Interviewer: The surface this binder covers is mostly loops, with hydrophobic side chains bordered by charged ones from nearby helices. It belongs to a Bacillaceae bifunctional adenosylcobinamide kinase/adenosylcobinamide-phosphate guanylyltransferase.

The target sequence: MHVVIGGAYSGKRQFVRENWESFQLISAYEKKHWDESVTEAVIAYEGFEVWVEELLDNGKSNDEIINWFKQWLNDLDNRNVILIMLEIGKGIVPIEEKNRRLRDIVGWIQQEAVRQADKATSIWHGLAKTMK

The starting 70-residue minibinder: SGSLTEEEEELLEYYEEMAEYYEYQIYYMEEVAEEKYGPQDPDDRWMLGWYKKQLEEYLREIERLRRKAQ

The predicted pose of the binder on its target:
Amino acid sequence: MHVVIGGAYSGKRQFVRENWESFQLISAYEKKHWDESVTEAVIAYEGFEVWVEELLDNGKSNDEIINWFKQWLNDLDNRNVILIMLEIGKGIVPIEEKNRRLRDIVGWIQQEAVRQADKATSIWHGLAKTMK
Amino acid sequence: SGSLTEEEEELLEYYEEMAEYYEYQIYYMEEVAEEKYGPQDPDDRWMLGWYKKQLEEYLREIERLRRKAQ
Repeated sequence: MHVVIGGAYSGKRQFVRENWESFQLISAYEKKHWDESVTEAVIAYEGFEVWVEELLDNGKSNDEIINWFKQWLNDLDNRNVILIMLEIGKGIVPIEEKNRRLRDIVGWIQQEAVRQADKATSIWHGLAKTMK
Repeated sequence: SGSLTEEEEELLEYYEEMAEYYEYQIYYMEEVAEEKYGPQDPDDRWMLGWYKKQLEEYLREIERLRRKAQ
């Protein structure tokens, strides 16, 4: 499993397109879900912030969402999986509780994904840096 | 002056600094980043909306504290 992480305008999609010749994109931004049928050897997942937001809006607790991510990640065949993960602002605490929960959960699942990844790449303004 | 506690005065200063931070981030994304780094991906737009939401929350709290301080 390869994690590609970065903030807005970092070039995460471009990095994936440049480093993998062919892949299936399962993106929340294309209204796809994390359980979409796999049809290619390499799969990229994107938009975890949207999926977490949906789960929060559906009344899930923080622990339920974290356990969902752990179970989902454990059930994947991780050998040919790419996780495209948006880094939300560091050190900035949202005032509204739901937004604090969203930021905290997104941060937590990124840490878990990096911990389990074979490779992790941080993208900053089009520059790729190997994290592991 | 008003009735802000010392903790509320410190909080107001913090909120004002954070509002300035978010205002700069929004300005940068809308006016600078696309020209420098190319077309927006969908999560770039999500992040812009996120910053605008945070700014709105900070501005409301700043206004509440300023009114309390009158």

How do they meet?

Designer: The binder's first helix lies against target Tyr9, Ile92 and Ile95, while its second runs from target Lys12 past Ile88 to Glu96. All structures and changes in binding here are computed, not measured.

Interviewer: What does the first round, binder Glu57 to Lys in the second helix, do?

Designer: Predicted binding is weaker. Lysine turns a like-charge pairing with target Glu96 into a salt bridge, but gives up contact with target Ile95 and hydrogen bonds to Asn99 and the Glu96 backbone. Those seem to matter more than charge matching.

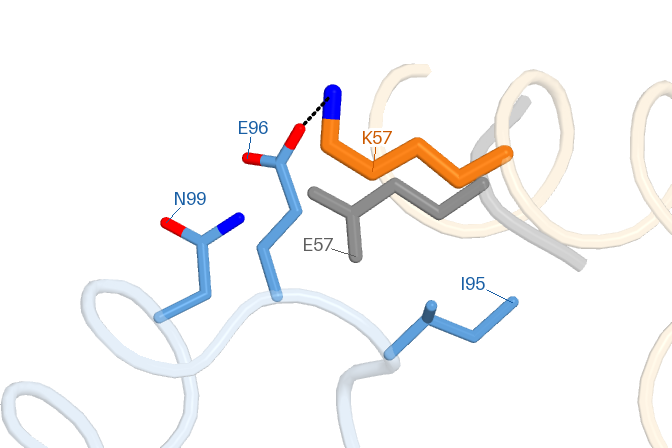
Binder Glu57 to Lys, with the old side chain gray, the new one orange, and target Ile95, Glu96 and Asn99 blue. In every panel, a dashed line is a polar contact in that particular model; the discussion ignores those that don't recur across predictions.

Interviewer: And Asp44 to Ser with Gln54 to Asp, in the same helix?

Designer: The pair underperforms in silico. Serine keeps the hydrogen bond to target Tyr9's backbone, but Asp54 only grazes target Pro94, and binder Lys53 loses its salt bridge to target Glu53. Either mutation could be responsible.

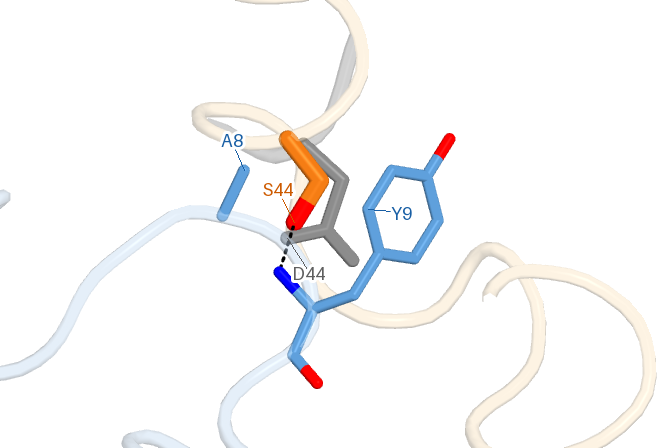
Binder Asp44 to Ser beside target Ala8 and Tyr9.

Interviewer: What about Ser3 to Gly with Gln54 to Asp?

Designer: That is predicted to destabilize the complex. Position 3, in a binder loop, has no lasting target contact either way. Asp54 still meets target Pro94, but binder Glu57 loses its hydrogen bond to target Asn99, so suspicion falls on position 54.

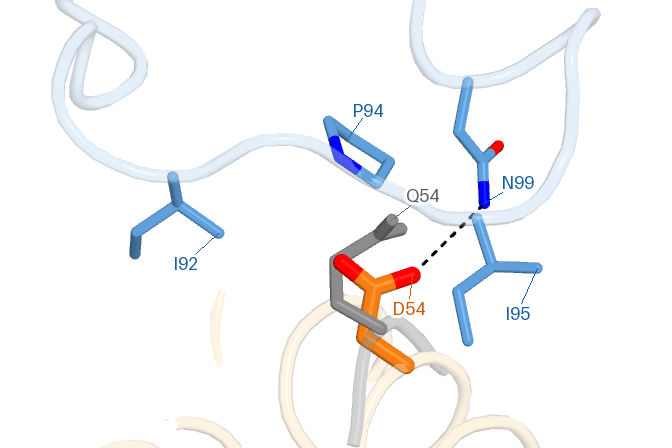
Binder Gln54 to Asp among target Ile92, Pro94, Ile95 and Asn99.

Interviewer: How does Glu57 to Tyr fare?

Designer: It gives weaker predicted binding. The ring still lies against target Ile95 and Glu96 but makes none of glutamate's hydrogen bonds, suggesting that contact alone is insufficient.

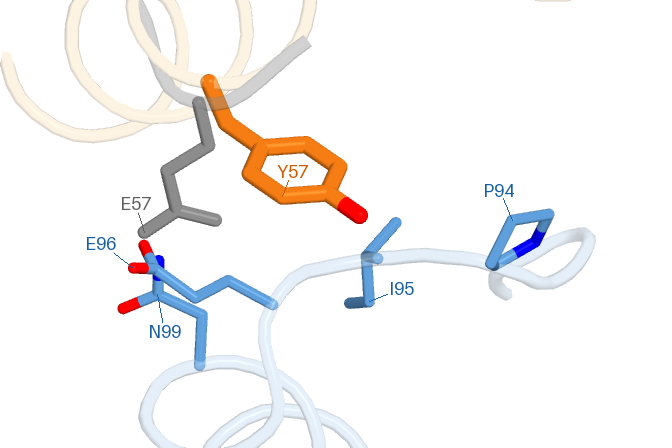
Binder Glu57 to Tyr near target Ile95, Glu96 and Asn99.

Interviewer: Asp43 to Tyr together with Glu57 to Leu?

Designer: This underperforms the starting design in silico. Early in the second helix, Tyr43 touches more of the target and hydrogen-bonds to its Glu46, but forfeits the salt bridge to its Lys12. Leu57 loses glutamate's hydrogen bonds. The effects cannot be separated.

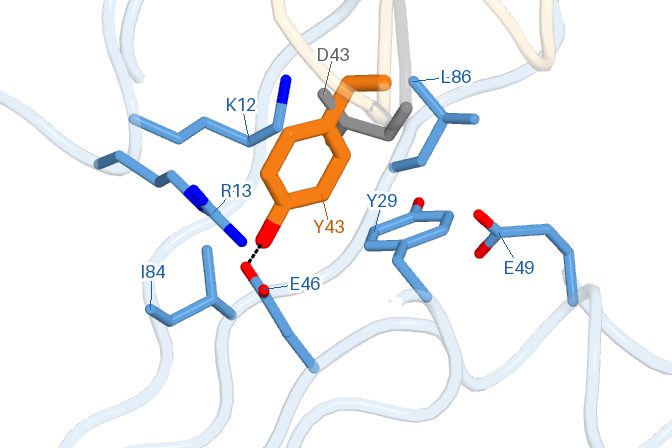
Binder Asp43 to Tyr among target Lys12, Tyr29, Glu46 and Leu86.

Interviewer: Next comes Met29 to Arg with Met47 to Lys, one in each helix.

Designer: Predicted binding is far weaker, and the binder cannot be placed reliably. Met29 originally rests against target Tyr9, and Met47 against target Ala8 and Ile88. Burying charges there is plausibly costly, though there are no dependable new contacts to inspect.

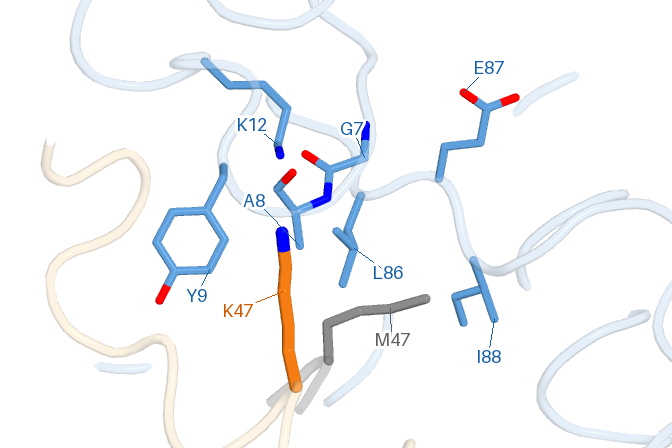
Binder Met47 to Lys, laid onto the earlier design's pose, near target Ala8, Tyr9 and Ile88.

Interviewer: What about Tyr28 to Trp, in the first helix?

Designer: Predicted binding is stronger, making this the best design so far. Tyrosine has no consistent target contact, whereas tryptophan reaches target Tyr9. Its larger ring probably helps enclose that side chain alongside binder Met29, Ala33 and Tyr37. Trp28 is carried forward.

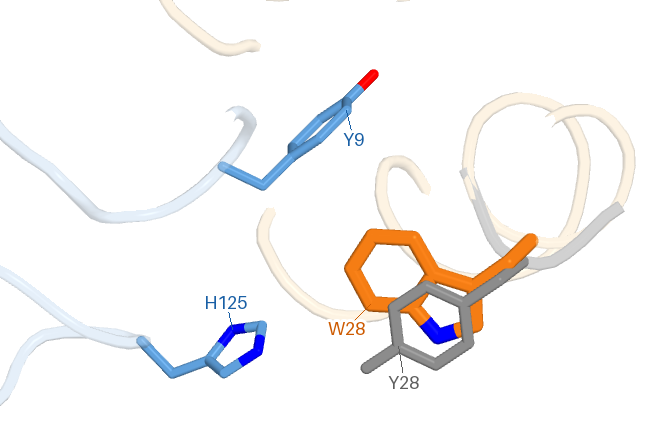
Binder Tyr28 to Trp beside target Tyr9 and His125.

Interviewer: On that background, Met47 to Thr?

Designer: It is predicted to destabilize the complex. Threonine keeps target Ala8 but loses Ile88, apparently too short to span the nonpolar patch that methionine covers.

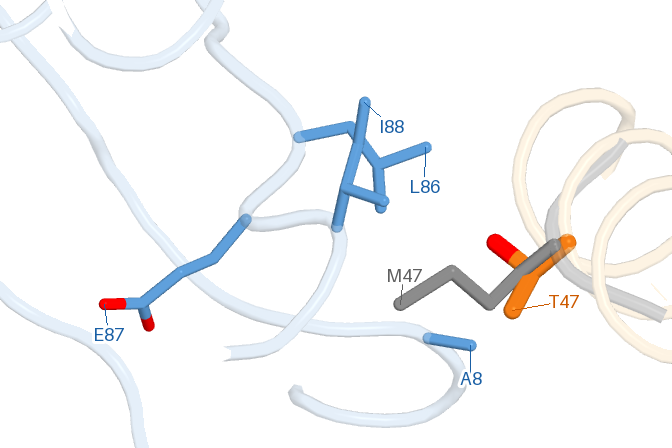
Binder Met47 to Thr near target Ala8, Leu86 and Ile88.

Interviewer: And Lys53 to Met, midway along the second helix?

Designer: That underperforms in silico. The salt bridge to target Glu53 disappears, and methionine merely brushes target Asn99. Contacts gained by binder Trp46 and Tyr58 do not seem to compensate.

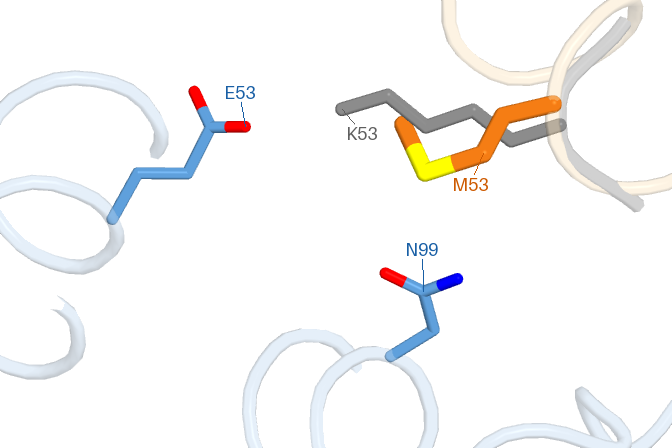
Binder Lys53 to Met with target Glu53 and Asn99.

Interviewer: What happens with Tyr21 to Leu plus Asp44 to Ser?

Designer: Together they are predicted to stabilize the complex, and both join Trp28 in the best design so far. In the first helix, Leu21 drops a marginal contact with target Ile92. Ser44 lets go of target Ala8 but keeps the Tyr9 contact and backbone hydrogen bond. These contacts do not explain the gain, and neither mutation can take sole credit.

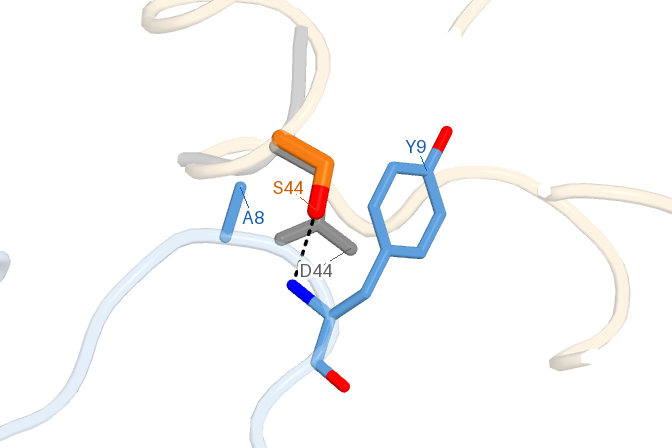
Binder Asp44 to Ser next to target Ala8 and Tyr9.

Interviewer: Now Gln54 to Asp by itself?

Designer: Predicted binding is much weaker. The shorter side chain keeps target Pro94 but loses Ile92. Binder Trp50 also loses its hydrogen bond to target Ile88's backbone, and binder Lys53 its salt bridge. A carboxylate probably suits this hydrophobic loop less than a longer, neutral amide.

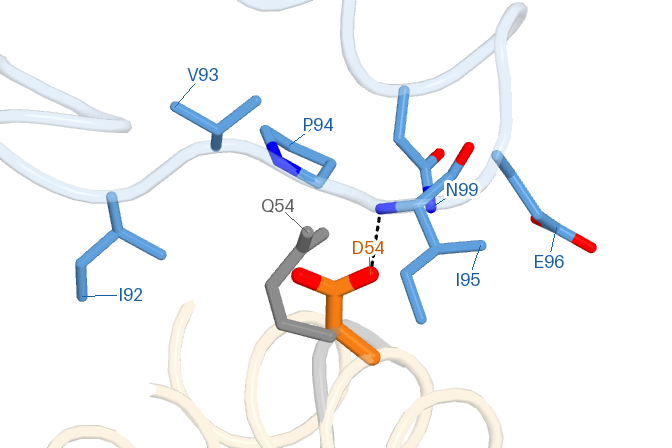
Binder Gln54 to Asp along target Ile92 through Glu96.

Interviewer: How about Met18 to Gln in the first helix, with Gln40 to Met in the connecting loop?

Designer: The combination underperforms in silico. Gln18 loses methionine's contact with target Val93, while Met40 touches target Tyr9 without glutamine's hydrogen bond. Binder Tyr22 and Trp50 also lose hydrogen bonds to the target backbone.

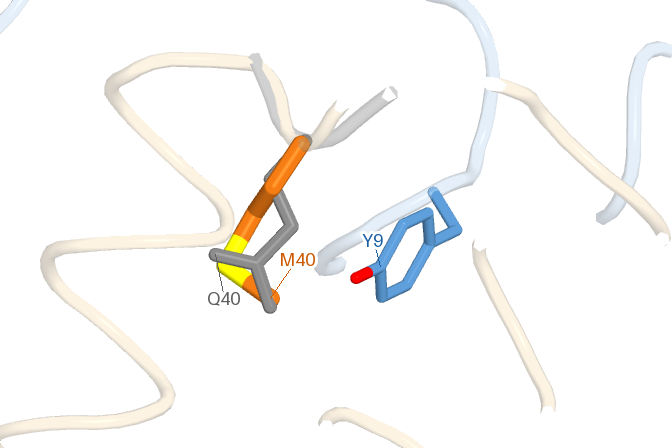
Binder Gln40 to Met beside target Tyr9.

Interviewer: What does Glu57 to Ala do?

Designer: It is predicted to destabilize the complex greatly. Alanine still touches target Glu96, but its methyl group cannot hydrogen-bond to target Asn99 or the Ile95 and Glu96 backbone. Binder Met18 also comes away from target Val93, hinting at a wider shift.

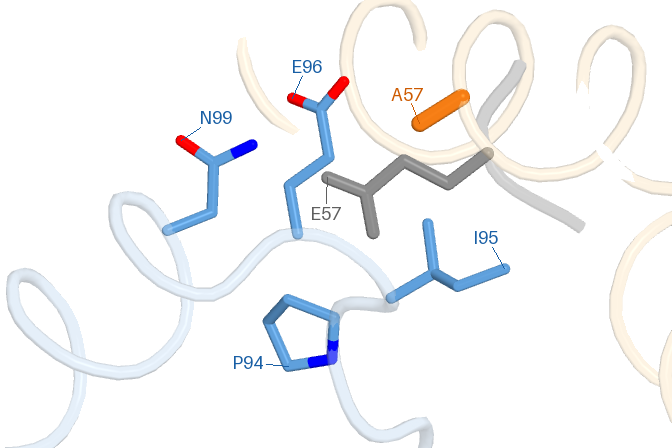
Binder Glu57 to Ala near target Ile95, Glu96 and Asn99.

Interviewer: And Met18 to Gln alone?

Designer: It underperforms by a wide margin in silico. Contact with target Val93 gives way to a faint touch on Ile92, and binder Tyr22 and Trp50 lose their original backbone hydrogen bonds, though Tyr22 finds another at target Ile92. Methionine may help seat this loop. The contacts leave unclear why the loss is milder alongside Met40.

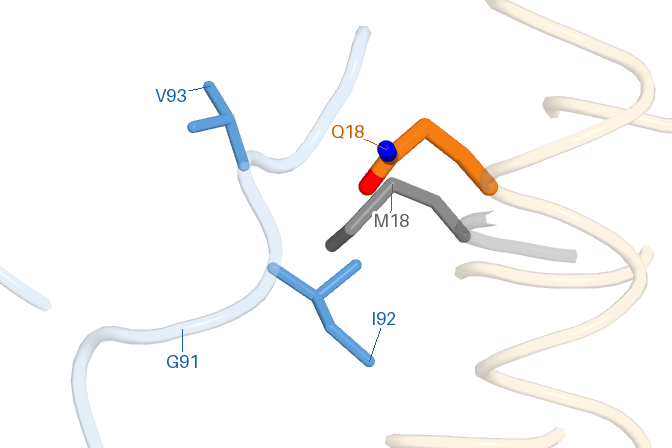
Binder Met18 to Gln with target Gly91, Ile92 and Val93.

Interviewer: Glu57 to Gly?

Designer: Much weaker predicted binding results. Glycine hardly reaches target Ile95, and glutamate's hydrogen bonds are gone. It may also loosen the helix, but helix-friendly alanine suffers a large loss too, so the missing bonds are the likelier shared cause.

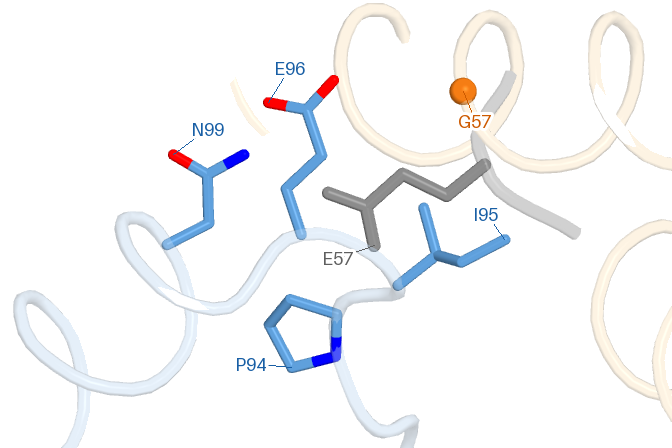
Binder Glu57 to Gly beside target Ile95, Glu96 and Asn99.

Interviewer: What about combining Met18 to Gln and Gln54 to Asp?

Designer: The complex is predicted to be far less stable. Gln18 and Asp54 gain hydrogen bonds to the backbone of target Val93 and Ile95, respectively. However, binder positions 50 and 54 lose target Ile92, and Tyr22 and Trp50 lose their backbone bonds. The new polar contacts appear a poor trade.

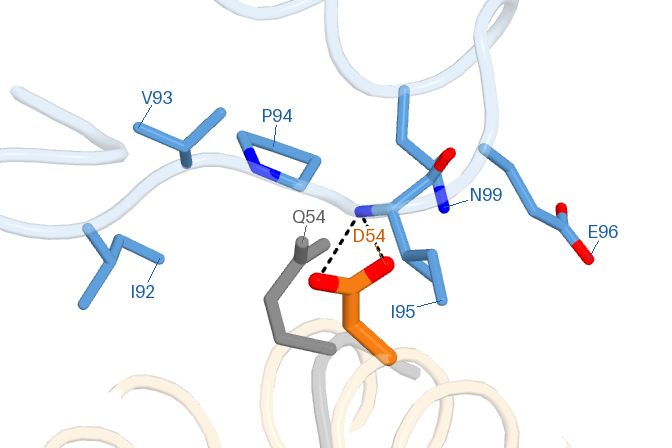
Binder Gln54 to Asp near target Ile92, Pro94 and Ile95.

Interviewer: How does Asp43 to Val fare?

Designer: Predicted binding is far weaker. Valine preserves the contacts with target Tyr29 and Leu86 but cannot form the salt bridge to Lys12. Tyrosine loses that bridge too, which points to the charge, although here binder Met18, Tyr37 and Gln40 also shed interactions.

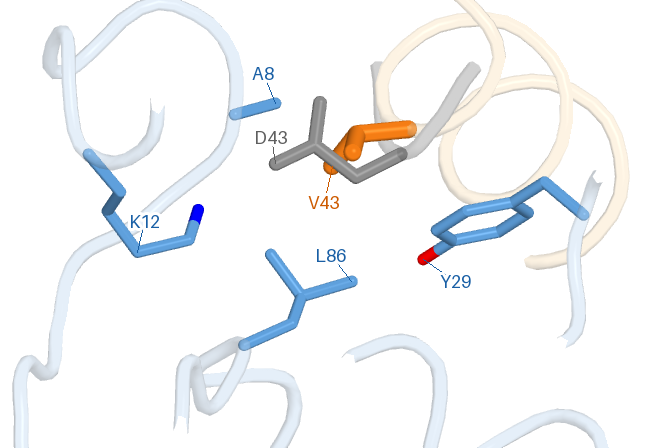
Binder Asp43 to Val among target Lys12, Tyr29 and Leu86.

Interviewer: And Met18 to Val?

Designer: It underperforms the best design so far in silico. Valine meets target Ile92 instead of Val93, and binder Tyr22 and Trp50 again lose their backbone hydrogen bonds. Reach seems to matter as well as hydrophobicity.

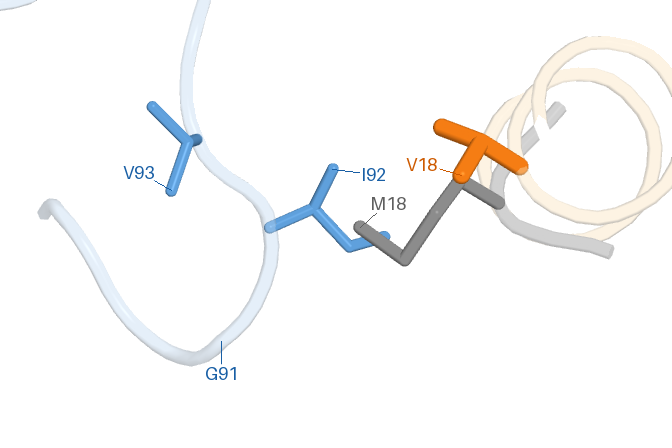
Binder Met18 to Val beside target Gly91, Ile92 and Val93.

Interviewer: What about Trp46 to Met with Tyr58 to Leu, both in the second helix?

Designer: That is predicted to destabilize the complex severely, leaving no trustworthy arrangement. Beforehand, Trp46 sits against target Glu49, Leu86, Ile88 and Leu102, while Tyr58 touches target Ile95 and hydrogen-bonds to the Val93 backbone. Smaller side chains presumably cover less, and leucine lacks the hydroxyl, but either mutation could dominate.

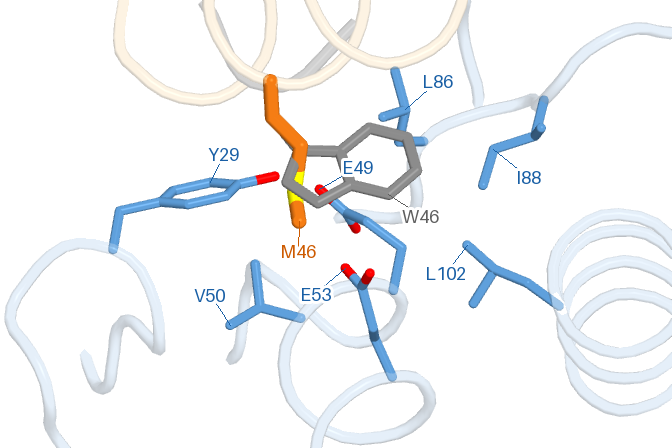
Binder Trp46 to Met among target Glu49, Leu86, Ile88 and Leu102.

Interviewer: Which design is best overall?

Designer: The one carrying Tyr21 to Leu, Tyr28 to Trp and Asp44 to Ser. Its predicted binding is far stronger than the starting design's, with a confidently modelled interface.

Its sequence: SGSLTEEEEELLEYYEEMAELYEYQIYWMEEVAEEKYGPQDPDSRWMLGWYKKQLEEYLREIERLRRKAQ

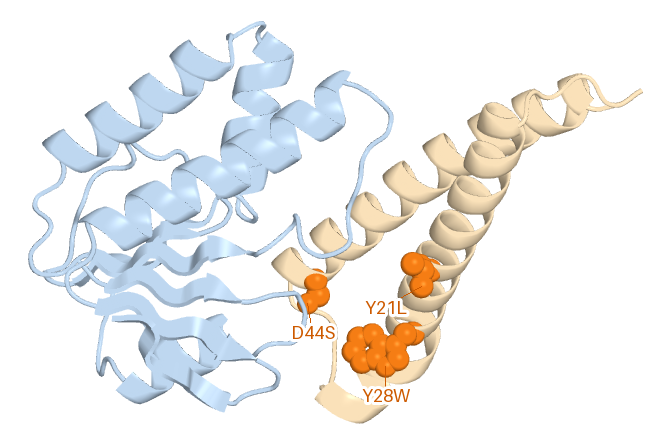
The final complex, with the target pale blue, the binder pale orange and the mutated side chains as orange spheres.

Interviewer: So what does this target want from a binder?

Designer: The predictions favor tryptophan at binder position 28 against target Tyr9, and long, nonpolar methionines at 18 and 47 reaching target Val93 and Ile88. Binder Trp46, Trp50 and Tyr58 supply aromatic coverage, though none is varied alone, and Leu21 and Ser44 are supported only as a pair.

Among polar binder residues, they favor Asp43 opposite target Lys12, Lys53 opposite target Glu53, neutral Gln54 against target Ile92 and Pro94, and Glu57 hydrogen-bonding to target Asn99 and the neighboring loop backbone. They disfavor shortening the methionines, putting charges against nonpolar patches, and trading established hydrogen bonds or salt bridges for bulk or a seemingly better charge match.